Side-chain swaps in a nanobody against a bacterial AsnC family regulator

The target was a bacterial AsnC family transcriptional regulator, possibly a single domain of it: MKKTHLKILSILQTDGKASYAEIGKKVGLSTSSVQKAIKEMERENVVKGYKADINLEKLGFDLIALFLIKANGPHIRRIVKSLKKDRSLEFVYEITGEYDIATMGKFRNRKTMNKKIKELLNDRNIESTNTSIVLSIEKEERNLDFLKEQ

The starting nanobody, numbered sequentially along the chain, was: QVQLVESGGGLVQAGGSLRLACIASGRTPSLFAMAWFRQAPGKEREFVAAITLSDGTTYYGESVKGRFTISRDNAKNTVYLQMNRLKPEDTAVYFCAAMAVEGFSPRDEENYAFWGQGTQVTVSS

Folding the sequences together gives this model.
Amino acid sequence: MKKTHLKILSILQTDGKASYAEIGKKVGLSTSSVQKAIKEMERENVVKGYKADINLEKLGFDLIALFLIKANGPHIRRIVKSLKKDRSLEFVYEITGEYDIATMGKFRNRKTMNKKIKELLNDRNIESTNTSIVLSIEKEERNLDFLKEQ
Amino acid sequence: QVQLVESGGGLVQAGGSLRLACIASGRTPSLFAMAWFRQAPGKEREFVAAITLSDGTTYYGESVKGRFTISRDNAKNTVYLQMNRLKPEDTAVYFCAAMAVEGFSPRDEENYAFWGQGTQVTVSS
């Protein structure tokens, strides 16, 4: 990956509405060169799309549960398939260790959260769950420093 | 498939004792607490007692403290409520409830996802 492409991505990561001209000023490229680079990264699926960063707490989704799920036998894929369709879940990760799946739900009230808990514990593919409430969000952002030497 | 079945309710004279049992089945390792709530006719549901299933910590409502004792038998997945020195005001339907979320207050009924059908306790004067 070219260093100038990484610089363009760093800007887009925090300001997805930045104009090609604004980006060009910051990275030392012409507007047309920035456009060409971004179009290339979109074609290559390096830039997967553009989305608003929405404050879900202001929409009333301030009850947050972290679910750790242990599958019955070989049923992880069936559980993942079902969870991927659930729009109340922010992510679904298959993990190592005692539990097989980690996921996080955001809810407007205890009734909807309890409904999800019941769904999980009534699923025959699920052996057990460990559910924790998130007391506060201290950091939740996609702003990885991919310019830093690791 | 978590299910809660209460038993042990009935009619008792004031000053008497009664022992309620709640048997849990299903995904019981996912439960963090079990509790008893009660509802008298025309009144809001009231917290009675709770026990955490990991360490056995107990909680009591002020109106029952010192008279009621909650306990557990982990081998039988059963929680008991021993009710002593019963008063007519203890007359209510008693509900067993189970919580599957670690860290919530065991006193708040909104934190309990699973509920039994209830058992009637009637204390005559």
């Amino acid at each position: 990956m070219k260093k100038t492409h990484l610089k363009i991505l760093s800007i887009l990561q925090t300001d997805g509405k930045a104009s090609y001209a604004e980006i060009g000023k910051k990275v030392g490229l012409s507007t047309s060169s920035v456009q060409k680079a971004i179009k290339e990264m979109e074609r290559e699926n390096v830039v997967k799309g553009y989305k608003a960063d929405i404050n879900l707490e202001k929409l009333g989704f301030d009850l947050i549960a972290l679910f750790l799920i242990k599958a019955n036998g070989p049923h992880i894929r069936r559980i993942v398939k079902s969870l991927k369709k659930d729009r109340s879940l922010e992510f679904v990760y298959e993990i190592t260790g005692e539990y097989d799946i980690a996921t996080m739900g955001k809810f407007r009230n205890r009734k909807t959260m309890n409904k999800k808990i019941k769904e999980l514990l009534n699923d025959r593919n699920i052996e057990s769950t460990n559910t924790s409430i998130v007391l506060s969000i201290e950091k939740e952002e996609r702003n990885l420093d991919f310019l830093k030497e690791q | 498939q978590v299910q809660l079945v209460e038993s042990g309710g009935g009619l008792v004279q004031a000053g008497g004792s009664l022992r309620l049992a709640c048997i849990a089945s299903g995904r019981t390792p996912s439960l963090f607490a079990m509790a008893w709530f009660r509802q008298a006719p025309g009144k809001e549901r009231e917290f009675v007692a709770a026990i955490t299933l990991s360490d056995g910590t107990t909680y009591y409502g002020e109106s029952v403290k010192g008279r009621f004792t909650i306990s557990r038998d982990n081998a039988k997945n059963t929680v008991y409520l021993q009710m002593n020195r019963l008063k007519p005001e203890d007359t209510a339907v008693y509900f067993c409830a189970a919580m599957a979320v670690e860290g919530f207050s065991p006193r708040d009924e909104e934190n309990y996802a699973f509920w039994g059908q209830g058992t009637q306790v009637t204390v005559s004067s």

All structures here were modeled, so read every effect on binding as a prediction rather than a measurement.

Trial 1. Y112W enlarged a CDR3 tyrosine that only grazed the target's N114. Adding it to the binder was predicted to make binding much weaker, and the starting design remained the incumbent. The variant had no reliable docked position, so I could only guess that the bigger ring disturbed the loop.

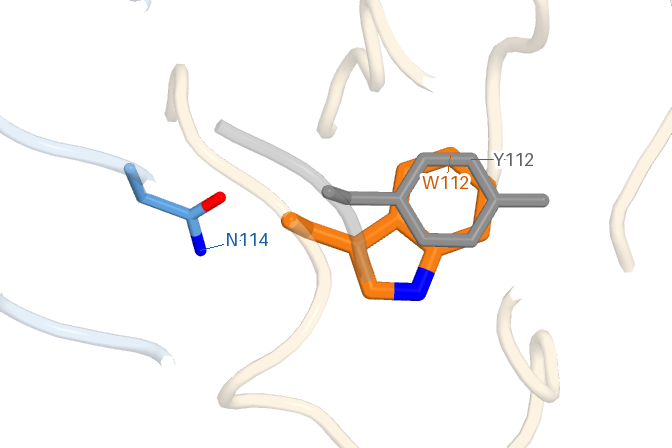
Y112W beside target N114, with the old side chain in gray, the new one in orange and the target residue in blue. In every panel, a dashed line is a polar contact in that particular model; the text follows the consensus of the predictions, so the two can differ.

Trial 2. R27N shortened a CDR1 arginine that lay against target L121 and E127 and hydrogen-bonded to the backbone of L121, D123 and I126. My read was a probable gain in affinity, and this became the incumbent. Asparagine still touched L121 and bonded to the backbone of I126 and E127, where a target loop enters a strand. A short amide may have satisfied that backbone with less flexibility to give up than arginine.

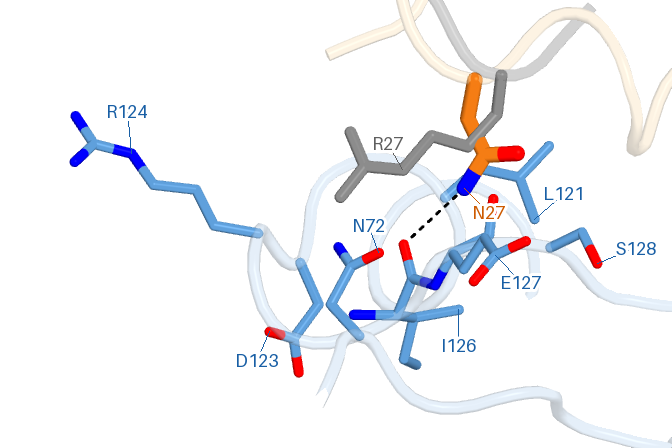
R27N among target residues including L121, D123, I126 and E127.

Trial 3. F32N/N111R changed a CDR1 ring resting on target N130 and a CDR3 asparagine that touched and hydrogen-bonded to target R110. Introduced together, the swaps severely compromised predicted affinity and were dropped. No trustworthy complex emerged. Putting arginine beside R110 could have caused charge repulsion, but losing the ring might also have mattered.

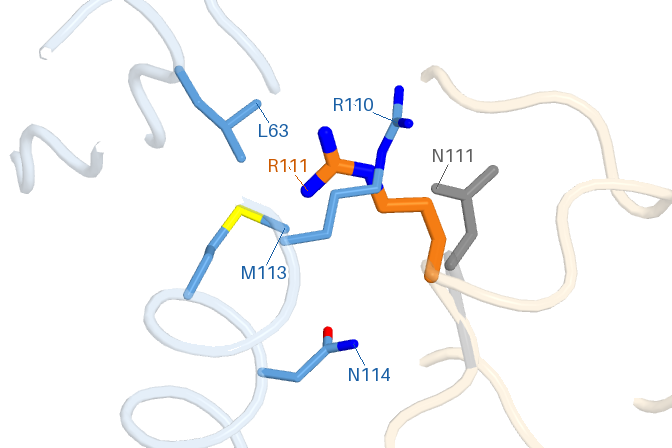
N111R near target R110, M113 and N114, with the variant superimposed on the earlier design's pose.

Trial 4. N27Y replaced the asparagine that touched target L121 and bonded to the I126 and E127 backbone. The swap was expected to weaken binding sharply, so the binder kept N27. The variant could not be placed with confidence. Tyrosine was plausibly too bulky to reproduce the amide's close approach to the backbone.

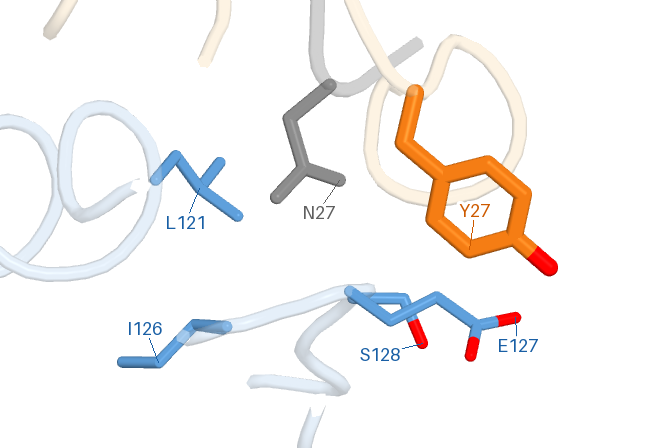
N27Y with target L121, I126, E127 and S128.

Trial 5. F104L/Y112M altered CDR3, where F104 sat against target M113 and I133 and Y112 brushed target N114. I read this as probably no real difference in affinity, and the incumbent stayed. L104 retained only I133, while M112 made a backbone hydrogen bond to N114. Elsewhere, binder F32 left target N130, and binder F114 left target I117. The swaps could each have been neutral or could have offset one another.

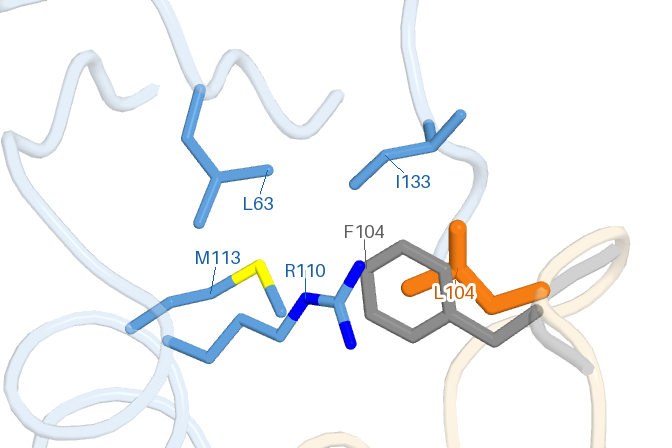
F104L with target L63, R110, M113 and I133.

Trial 6. Y112A removed the ring that lightly touched target N114. The resulting affinity was computed to be badly compromised, and tyrosine stayed. A112 made a backbone hydrogen bond to N114, but binder A113 and F114 lost their packing against target N114 and I117, respectively. With both tryptophan and alanine faring poorly, I suspected that position 112 needed a suitably sized side chain to support CDR3, a role methionine may have partly filled.

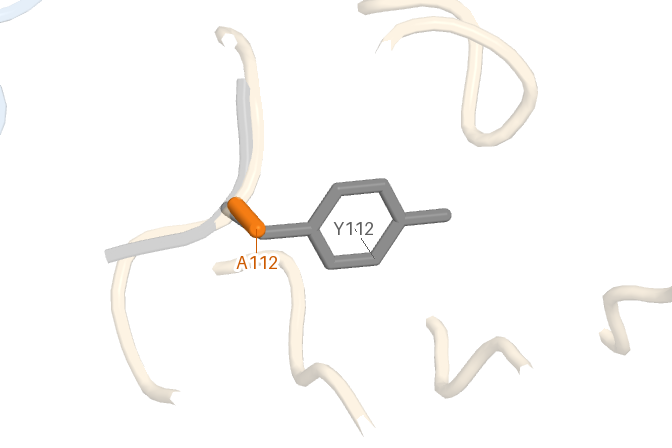
Y112A, with no target residue near enough to be drawn.

Trial 7. A100R put a long, charged side chain in place of a CDR3 alanine that skimmed target I117, L121 and T131. Adding it was predicted to make binding far weaker, and it was discarded. There was no dependable pose to inspect. The largely hydrophobic spot between the target's helix and strand probably offered neither room nor a charge partner for arginine.

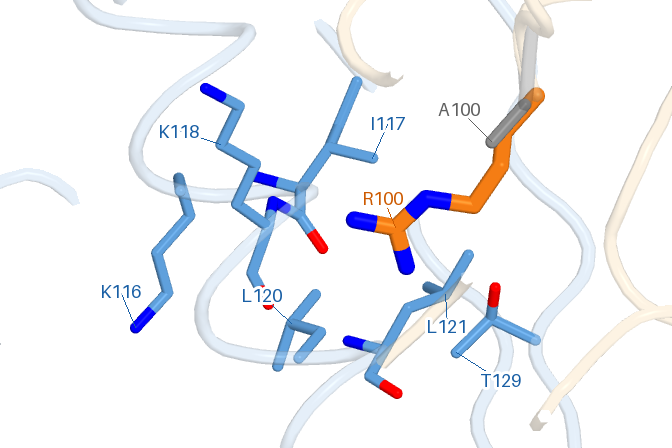
A100R near target I117, L121 and T129, with the variant overlaid on the earlier design's pose.

Trial 8. S30P replaced a CDR1 serine that nestled against target L121 and T129, hydrogen-bonding to both the backbone and side chain of T129. My read was a probable large loss in affinity, so serine stayed. The modeled docking became uncertain. Proline lacks serine's hydroxyl and restricts the backbone, and either could have explained the result.

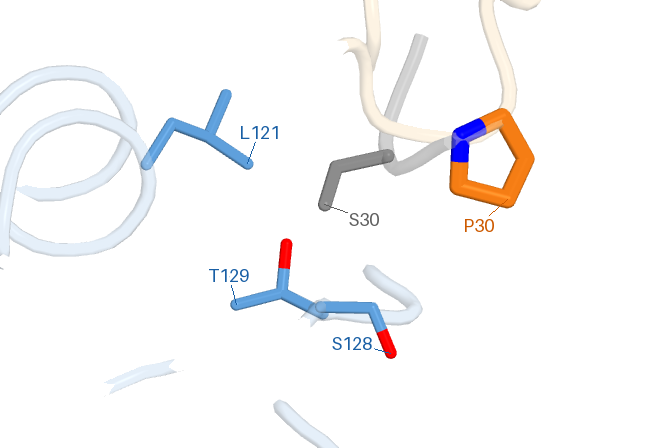
S30P beside target L121, S128 and T129.

Trial 9. E102P changed a CDR3 residue whose backbone hydrogen-bonded to that of target T131. Introduced into the binder, it greatly reduced predicted affinity and was not kept. P102 only brushed target T131 and I133, while binder F32 and V101 lost contact with target N130 and T131, respectively. Proline has no backbone NH to donate, which likely spoiled the pairing with the target strand.

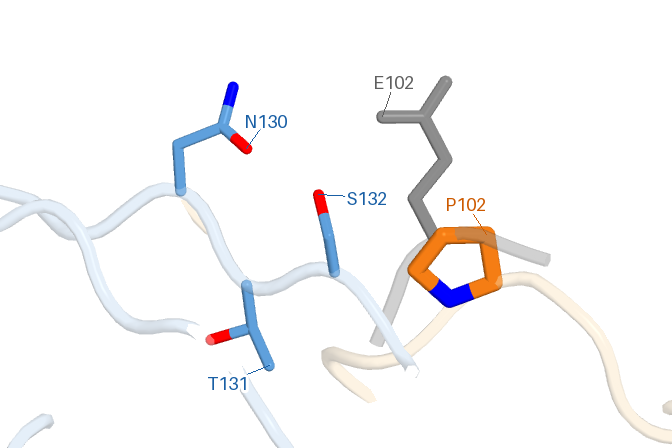
E102P alongside target N130, T131 and S132.

Trial 10. F104Y added a hydroxyl to the ring lying on target M113 and I133. This was expected to make binding weaker, and the incumbent held. Y104 kept only I133, and binder V101 came off target T131, although binder E110 gained a salt bridge to target R110. The added length and polarity seemed a poor match for this greasy patch.

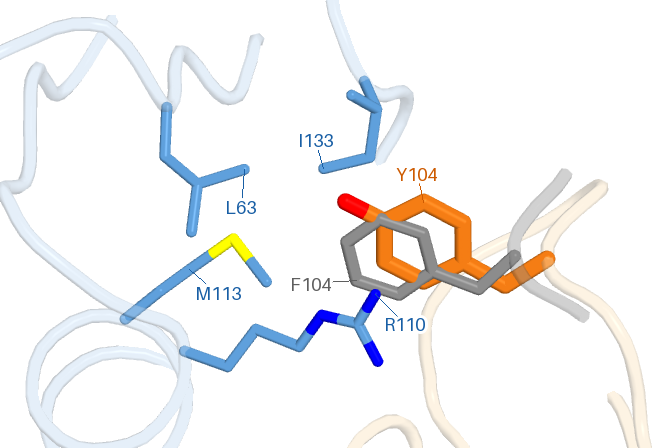
F104Y with target L63, R110, M113 and I133.

Trial 11. A113S added a hydroxyl to the CDR3 alanine resting against target N114. I read it as a probable loss in affinity, and alanine stayed. Serine still touched N114 and now hydrogen-bonded to it, but binder F114 lost target I117. The new bond apparently did not repay the lost hydrophobic packing.

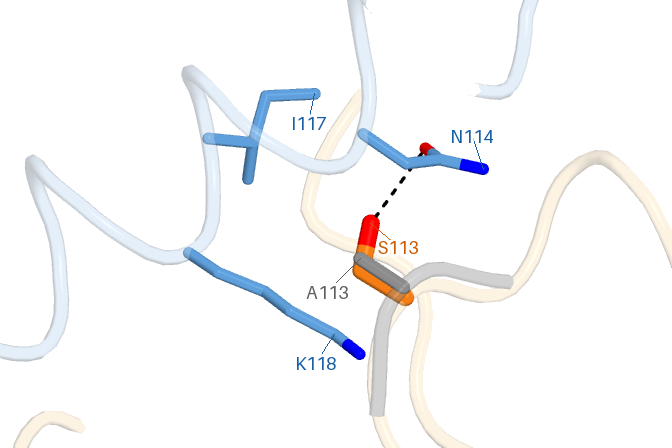
A113S beside target N114, I117 and K118.

Trial 12. L31F/V101A enlarged a CDR1 leucine that just reached target L121 and trimmed a CDR3 valine lying on target T131. Together they improved predicted affinity, and both entered the incumbent. F31 settled against L121, A101 touched target I133, and binder E102 gained a backbone-to-backbone hydrogen bond with I133, though binder F32 lost target N130. The ring may have covered L121 better while alanine let CDR3 approach the strand, but neither swap was tested alone.

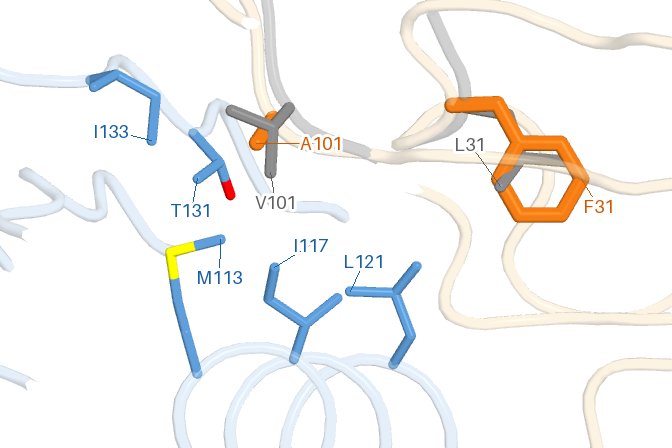
L31F/V101A with target residues including L121, T131 and I133.

Trial 13. F104Y/Y112R changed F104, by then against target L63, R110, M113 and I133, and Y112, still grazing target N114. Adding the pair was predicted to weaken binding greatly, and neither was retained. No convincing binding arrangement was found. F104Y had already been unfavorable alone, and arginine may also have supported the loop poorly, though their shares could not be separated.

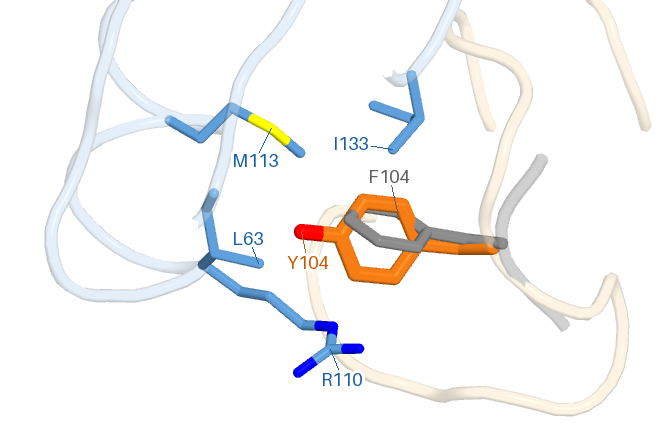
F104Y near target L63, R110, M113 and I133, with the variant placed on the earlier design's pose.

Trial 14. F104L, this time alone, replaced the ring touching target L63, R110, M113 and I133. My read was a probable gain in affinity, and it joined the incumbent. Leucine touched only I133, so the contacts did not explain the gain. The tie in trial 5 could have reflected either the accompanying Y112M or the earlier background.

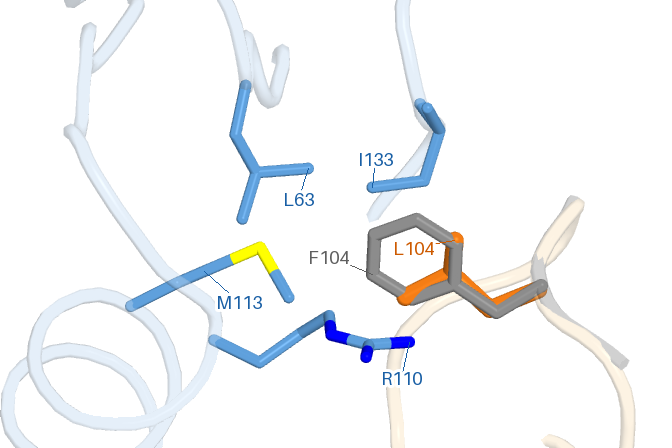
F104L among target L63, R110, M113 and I133.

Trial 15. N27R/F32Y restored arginine where N27 met target L121 and the I126 and E127 backbone, and changed binder F32, which by then had no consistent target contact. The pair compromised computed affinity and was dropped. R27 instead lay against target R124 and bonded to its backbone, Y32 found no stable partner, and binder F114 lost target I117. This agreed with the preference for asparagine in trial 2, although F32Y could have contributed.

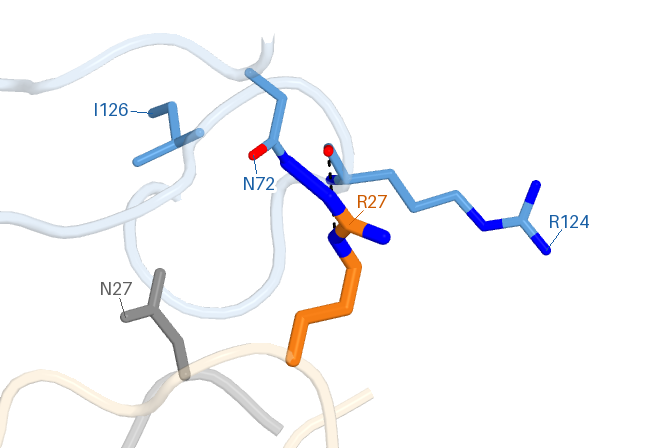
N27R near target N72, R124 and I126, with the previous binder superimposed on the new pose.

Trial 16. A113Q lengthened the alanine sitting against target N114. Adding it was expected to make binding weaker, so the incumbent stood. Glutamine hydrogen-bonded to N114 and touched both it and target I117, and binder A101 picked up target T131. However, binder S30 and F114 lost their packing on target T129 and I117, respectively. As with serine, a larger, polar residue here seemed to win a hydrogen bond at its neighbor's expense.

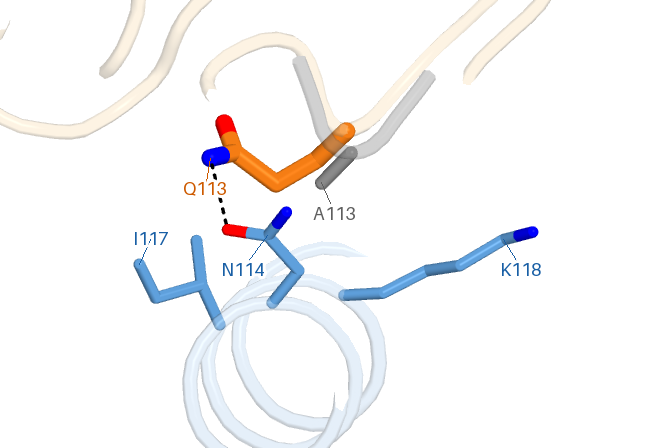
A113Q beside target N114, I117 and K118.

The best design overall carried R27N/L31F/V101A/F104L. It was predicted to bind far better than the start, with a confidently modeled interface, and its sequence was: QVQLVESGGGLVQAGGSLRLACIASGNTPSFFAMAWFRQAPGKEREFVAAITLSDGTTYYGESVKGRFTISRDNAKNTVYLQMNRLKPEDTAVYFCAAMAAEGLSPRDEENYAFWGQGTQVTVSS

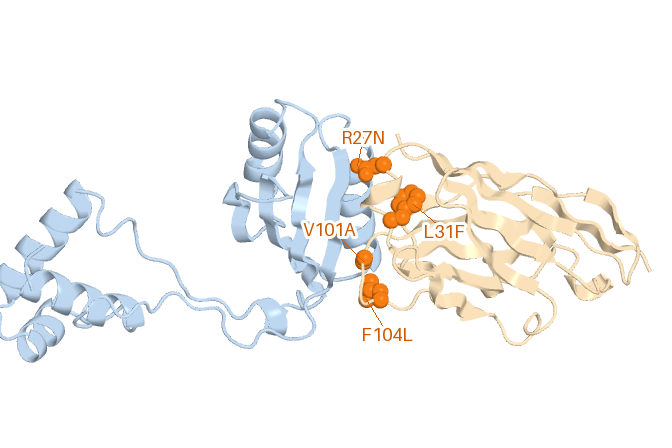
The whole final complex, with the target in pale blue, the binder in pale orange and the R27N/L31F/V101A/F104L side chains as orange spheres.

The predictions favored a binder that covered the hydrophobic side of the target's helix and hydrogen-bonded along the neighboring strand. Binder V2, N27, S30, F31 and F114 gathered around target L121, with F114 also reaching I117 and K118. Short polar side chains suited binder positions 27 and 30, which bonded to the target backbone at I126, E127 and T129. In CDR3, the favored arrangement had a backbone at 102 able to pair with target T131 and I133, alanines at 100 and 113, alanine at 101 (tested only with F31), leucine at 104 and tyrosine retained at 112. Binder D108 and E110, never varied, formed salt bridges with target R110, and binder N111 added a hydrogen bond.

The predictions argued against proline at binder positions 30 and 102, tyrosine at 27 or 104, arginine at 100 and possibly 111, and tryptophan or alanine at 112. They also disfavored serine and glutamine at 113, where a new hydrogen bond came with the loss of binder F114's contact with target I117.